# Fitting an antibody Fv to the RimM PRC barrel

A surface that mixes exposed hydrocarbon with charge poses a chemical problem: a binder must cover the greasy patches without stranding the charged groups beside them. The site on the PRC barrel domain-containing ribosome maturation factor RimM, from unclassified Lachnospiraceae, presented such a mixture, with leucine and isoleucine among acidic and basic residues on its strands and loops.

Target sequence: MIGMHVFTEDGTEFGTLRDVLETGANDVYIIDTTDGKEVLVPAIKQCILNVDIEEQKMTIHLLEGLV

Starting Fv: VH: EVQLVESGGGLVRPGRSLRLSCTVSGFPFEDLSVSWVRQAPGKGLEWISFIRRKLNGGTKEYAASVKGRFTISRDDSKNIAYLQMNSLKTEDTAVYYCTRLLSFIYYVRNYHFIDVWGQGTTVTVSS VL: DIQMTQSPSSLSASVGDRVTITCRTSQDISRSLAWYQQKPGKAPKLLIFDAFTLLTGVPSRFSGSGSGTVFTLTISSLQPEDFAAYYCQQIAEFPLTFGQGTRLEIK

Nothing here was made or assayed, and all structures and binding effects were computed. Numbering runs sequentially along each chain rather than following an antibody scheme. Each variant was compared with its parent, the best design up to that point.

In the starting model, VH CDR-H3 paired its backbone with the target's Glu38 and Leu40 and lay against nearby hydrophobic residues. CDR-H1 and CDR-H2 approached the target's Arg18 and Asp32, while VL met the target from Leu21 to Gly24.

## Leucine in place of VH Asn56, threonine in place of VH Tyr106, leucine in place of VL Thr53

Predicted affinity decreased, and the variant could not be placed reliably on the target, so the parent was kept. VH Asn56 in CDR-H2 had hydrogen-bonded to the backbone of target Gly36, which a leucine side chain cannot do. VH Tyr106 in CDR-H3 had rested on target Leu40, and VL Thr53 in CDR-L2 on target Thr23. Any of these changes could have been responsible.

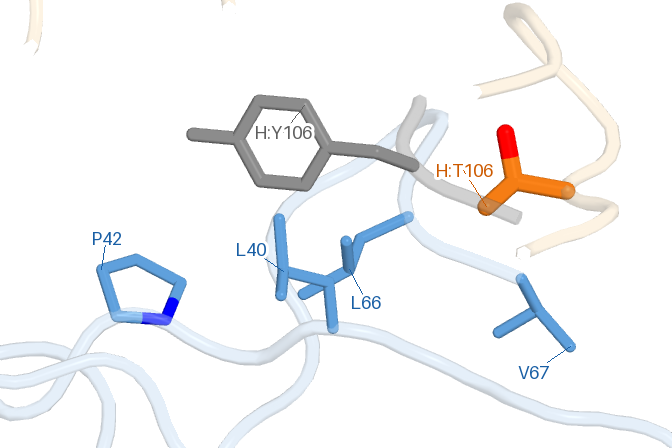
Threonine in place of VH Tyr106, overlaid on the parent's pose near target Leu40, Pro42, Leu66 and Val67, with the old side chain gray, the new one orange and target residues blue. Throughout, dashed lines are the polar contacts of just the one model drawn; a bond that most other predictions lack is treated as absent in the text.

## Arginine in place of VH Leu55, valine in place of VH Phe104, glycine in place of VH Val108

Together these substitutions increased predicted affinity, and all were carried forward. In CDR-H2, VH Leu55 had made no lasting contact, whereas arginine formed a salt bridge with target Asp32, despite the like charge of target Arg18 nearby.

In CDR-H3, VH Val104 still touched target Glu38 and Leu40 but lost phenylalanine's contact with Ile30, which VH Leu102 now covered. VH Gly108 gave up packing against target Gly65 but kept the backbone hydrogen bond, and VH Tyr107 gained a backbone bond to target Leu66. Charge pairing and a resettled loop may both have helped, but their shares could not be separated.

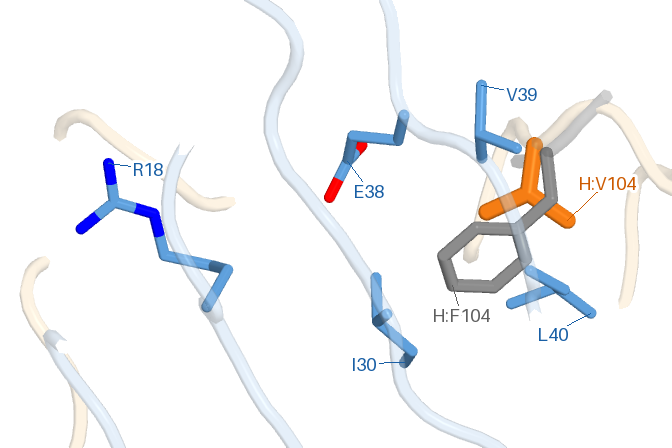
Valine in place of VH Phe104, with target Ile30, Glu38 and Leu40.

## Lysine in place of VH Arg100

Predicted affinity was essentially unchanged, and arginine stayed. Both residues formed a salt bridge from the base of CDR-H3 to target Asp19, suggesting that either positive group would serve. Small shifts elsewhere, including loss of the bond between VH Gly108 and target Gly65, had no clear net effect.

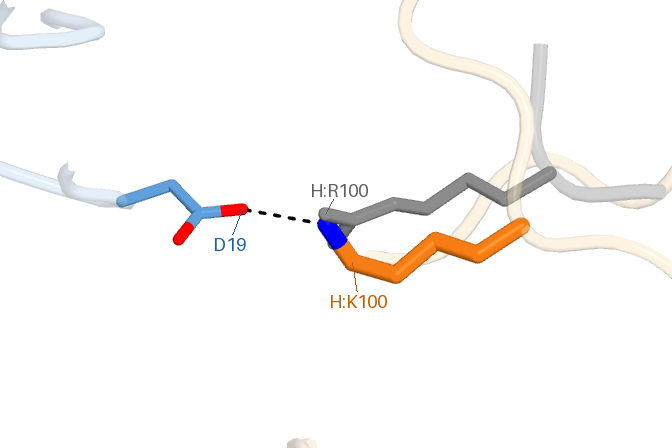
Lysine in place of VH Arg100, with target Asp19.

## Histidine in place of VH Arg55, lysine in place of VH Arg100, glutamine in place of VL Phe49

This combination decreased predicted affinity and left the binding geometry uncertain, so it was dropped. Histidine, shorter and mostly neutral, would be a poor replacement in the salt bridge from VH Arg55 to target Asp32. Glutamine put a polar amide where VL Phe49, a framework residue, had covered target Leu21. Because lysine alone had been tolerated, suspicion fell on these other substitutions.

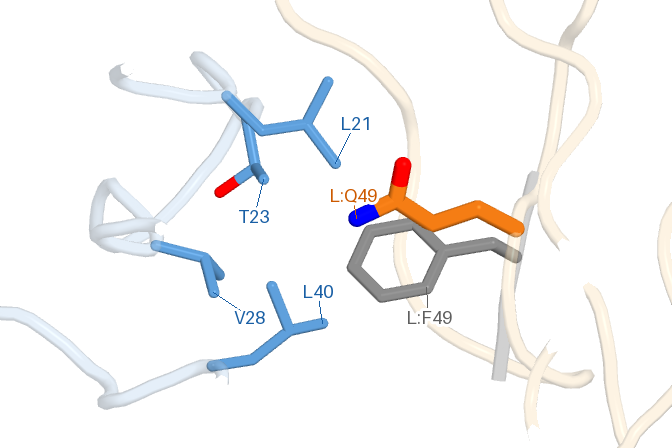
Glutamine in place of VL Phe49, overlaid on the parent's pose near target Leu21, Thr23, Val28 and Leu40.

## Methionine in place of VH Tyr106

A decrease in predicted affinity followed, with no dependable model of the complex, and tyrosine was retained. Its ring had lain against target Leu40 and Leu66. Methionine is hydrophobic too, but its flexible chain may have lacked the broad, rigid face needed there.

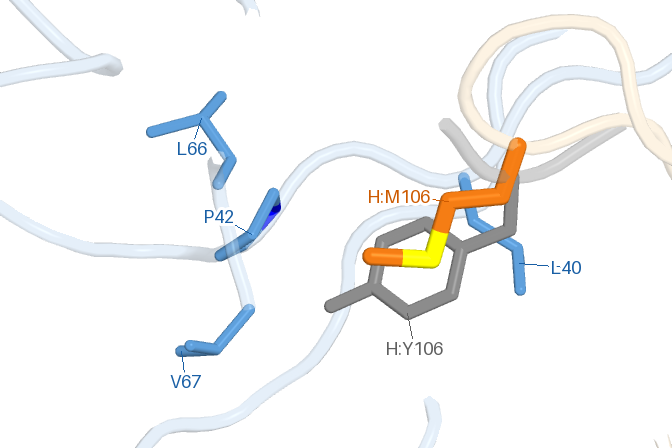
Methionine in place of VH Tyr106, with target Leu40, Pro42, Leu66 and Val67.

## Serine in place of VH Phe27

This CDR-H1 substitution left predicted affinity about level and was not kept. Phenylalanine had touched target Arg18 and Asp19, while serine made no persistent contact. VH Arg55 meanwhile gained a hydrogen bond to the backbone of target Thr33. Either this compensated, or the ring had contributed little.

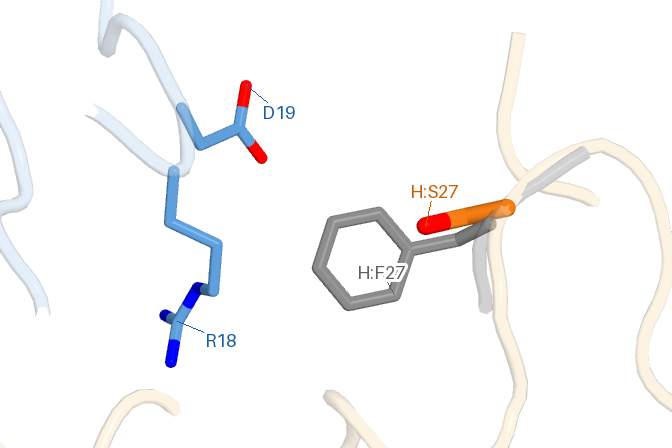
Serine in place of VH Phe27, with target Arg18 and Asp19.

## Tyrosine in place of VH Leu32, phenylalanine in place of VH Tyr107

Predicted affinity increased, making this variant the parent. VH Leu32 in CDR-H1 had not engaged the target consistently. Tyrosine lay against target Arg18 and hydrogen-bonded to Asp19, as suits an aromatic ring tipped with a hydroxyl.

In CDR-H3, VH Phe107 kept its packing on target Leu66 and added Pro42, but lost the backbone bond to Leu66. VH Tyr106 also lost touch with that leucine. This comparison alone could not apportion the gain.

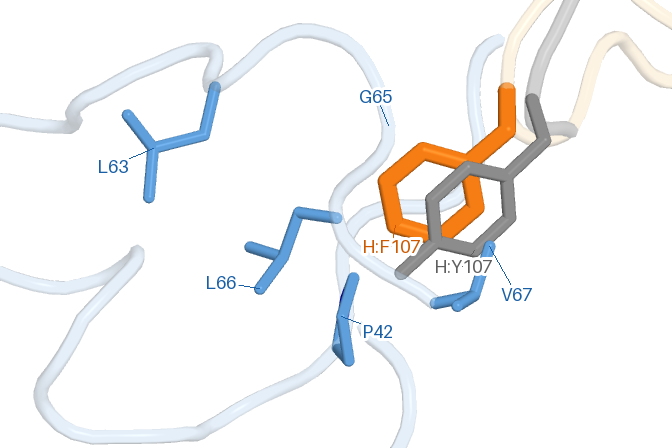
Phenylalanine in place of VH Tyr107, with target Pro42, Leu63 and Leu66.

## Glutamate in place of VH Asp115

Lengthening this CDR-H3 acid made little difference to predicted affinity, so aspartate remained. It had made no stable target contact. Glutamate reached target Leu21 but also approached the negative charge of target Asp19, so packing and repulsion may have cancelled.

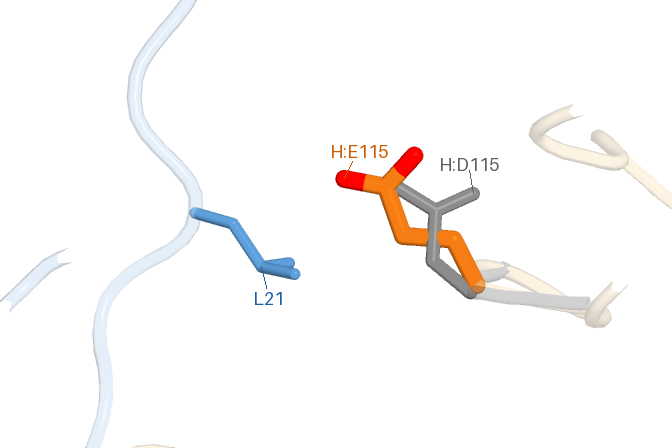
Glutamate in place of VH Asp115, with target Leu21.

## Tyrosine in place of VH Phe107

With tyrosine restored, predicted affinity held steady, and the parent kept phenylalanine. The backbone bond to target Leu66 returned and the Pro42 contact disappeared, while both rings packed against Leu66. Since either ring served, the earlier gain most likely came from VH Tyr32.

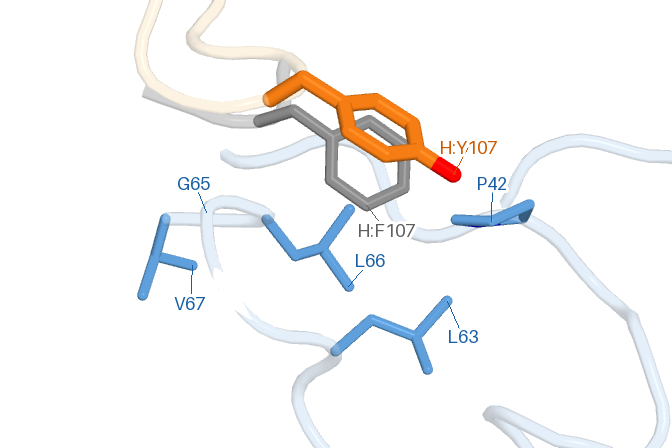
Tyrosine in place of VH Phe107, with target Pro42, Leu63 and Leu66.

## Valine in place of VH Tyr32

Valine decreased predicted affinity and was discarded. Short and without a hydroxyl, it kept neither the packing on target Arg18 nor the hydrogen bond to Asp19. VH Arg53 gained contact with target Arg18, and VH Phe27 with target Asp19, apparently without making up the loss.

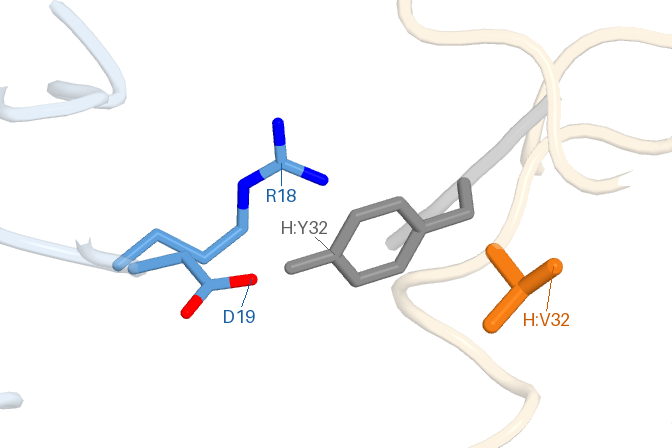
Valine in place of VH Tyr32, with target Arg18 and Asp19.

## Histidine in place of VH Ser33

An increase in predicted affinity made this CDR-H1 variant the parent. Serine had formed no regular contact, whereas the larger imidazole both packed against target Glu38 and hydrogen-bonded to it.

CDR-H2 adjusted as well. VH Arg53 lost its salt bridge to target Glu38 but bonded to the backbone of Gly36, and VH Arg55 bonded to the backbone of target Thr33 and Thr34. The benefit probably arose from this whole network, with histidine taking over as the glutamate's partner.

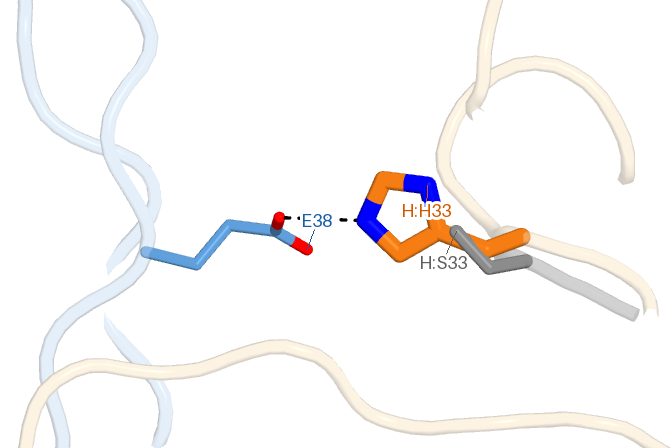
Histidine in place of VH Ser33, with target Glu38.

## Glutamine in place of VL Glu93

Removing this CDR-L3 charge had no appreciable effect on predicted affinity, and glutamate stayed. Neither residue made sustained contact with the target, which probably explains the indifference.

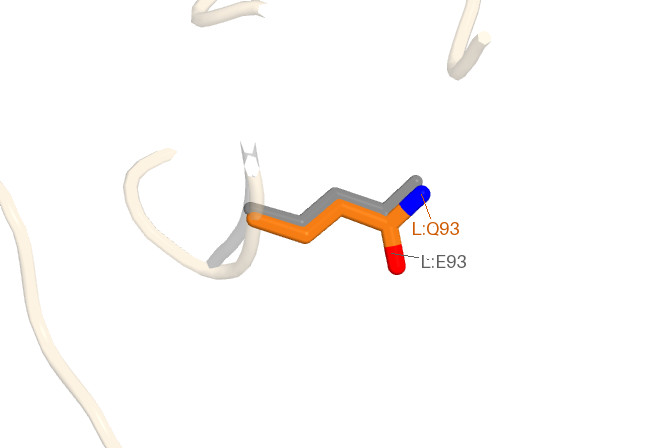
Glutamine in place of VL Glu93, with no target residue near enough to be drawn.

## Asparagine in place of VH Tyr32

Predicted affinity decreased, so tyrosine was kept. Asparagine can donate hydrogen bonds, yet it only grazed target Arg18 and lost the bond to Asp19. Taken with valine and the original leucine, this suggested that the position needed tyrosine's reach and flat ring, and that polarity or hydrophobicity alone was insufficient.

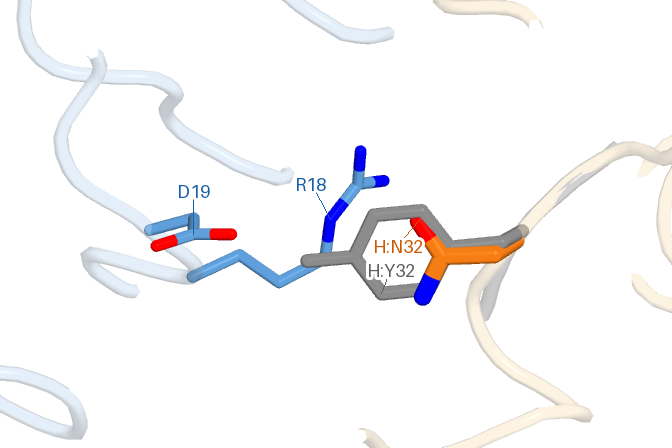
Asparagine in place of VH Tyr32, with target Arg18 and Asp19.

## Isoleucine in place of VH Tyr106

Predicted affinity decreased sharply, and the parent stood. Isoleucine still touched target Leu40, but neighbouring VH Phe107 lost Pro42 and Leu63. New contacts from VH Val104 to target Ile30 and from VH Ile105 to target Val39 did not compensate. The branched side chain may have disturbed the seating of the loop.

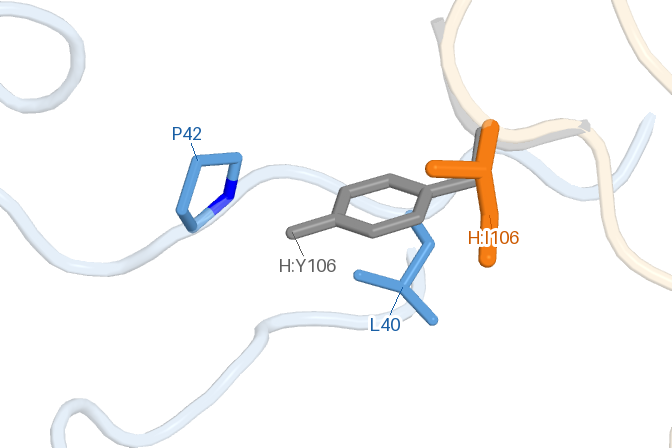
Isoleucine in place of VH Tyr106, with target Leu40 and Pro42.

## Glutamate in place of VH Tyr106

Glutamate caused a large decrease in predicted affinity and was set aside. It too touched target Leu40, bringing a charge to a hydrophobic surface. Packing was lost between VH Val104 and target Glu38, VH Ile105 and target Val67, and VL Leu55 and target Leu21. Since uncharged replacements had also fared worse, the common cause was plausibly the missing ring, which may have supported the surrounding interface.

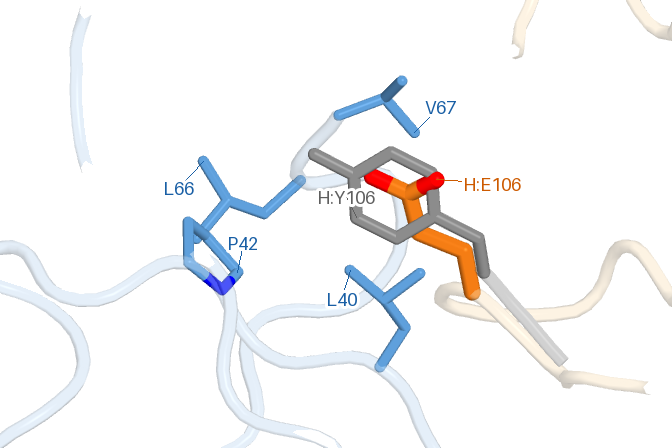
Glutamate in place of VH Tyr106, with target Leu40, Pro42, Leu66 and Val67.

## The resulting design

The best design was the variant that introduced VH His33. It also carried VH Tyr32, Arg55, Val104, Phe107 and Gly108, with VL unchanged. Its predicted affinity was far higher than that of the start, although confidence in the modelled interface was only moderate.

Final Fv: VH: EVQLVESGGGLVRPGRSLRLSCTVSGFPFEDYHVSWVRQAPGKGLEWISFIRRKRNGGTKEYAASVKGRFTISRDDSKNIAYLQMNSLKTEDTAVYYCTRLLSVIYFGRNYHFIDVWGQGTTVTVSS VL: DIQMTQSPSSLSASVGDRVTITCRTSQDISRSLAWYQQKPGKAPKLLIFDAFTLLTGVPSRFSGSGSGTVFTLTISSLQPEDFAAYYCQQIAEFPLTFGQGTRLEIK

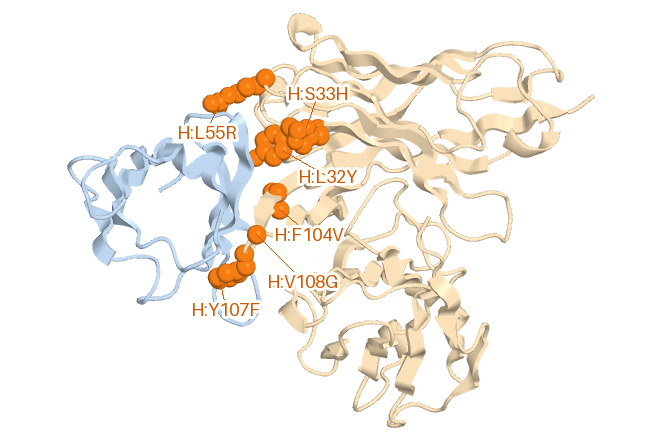
The whole final complex, with the target pale blue, the binder pale orange and side chains that differ from the start as orange spheres.

## What the target asked of a binder

On the hydrophobic part of the site, the predictions favored tyrosine at VH 106 against target Leu40, and phenylalanine or tyrosine at VH 107 against target Leu66. VH Ile105 paired with the target's strand through backbone hydrogen bonds. VL Phe49, VL Leu55 and VH Phe113 covered target Leu21, though none was tested alone.

On the charged part, they favored side chains long enough to reach a partner: tyrosine at VH 32 for target Arg18 and Asp19, histidine at VH 33 for target Glu38, and arginine or lysine at VH 100 for target Asp19. Arginine at VH 55, facing target Asp32, was supported only as part of a group with VH Val104 and Gly108.

The predictions argued against shortening VH Tyr32 and, most strongly, against replacing the ring of VH Tyr106 with an aliphatic or acidic side chain, even one that still touched target Leu40.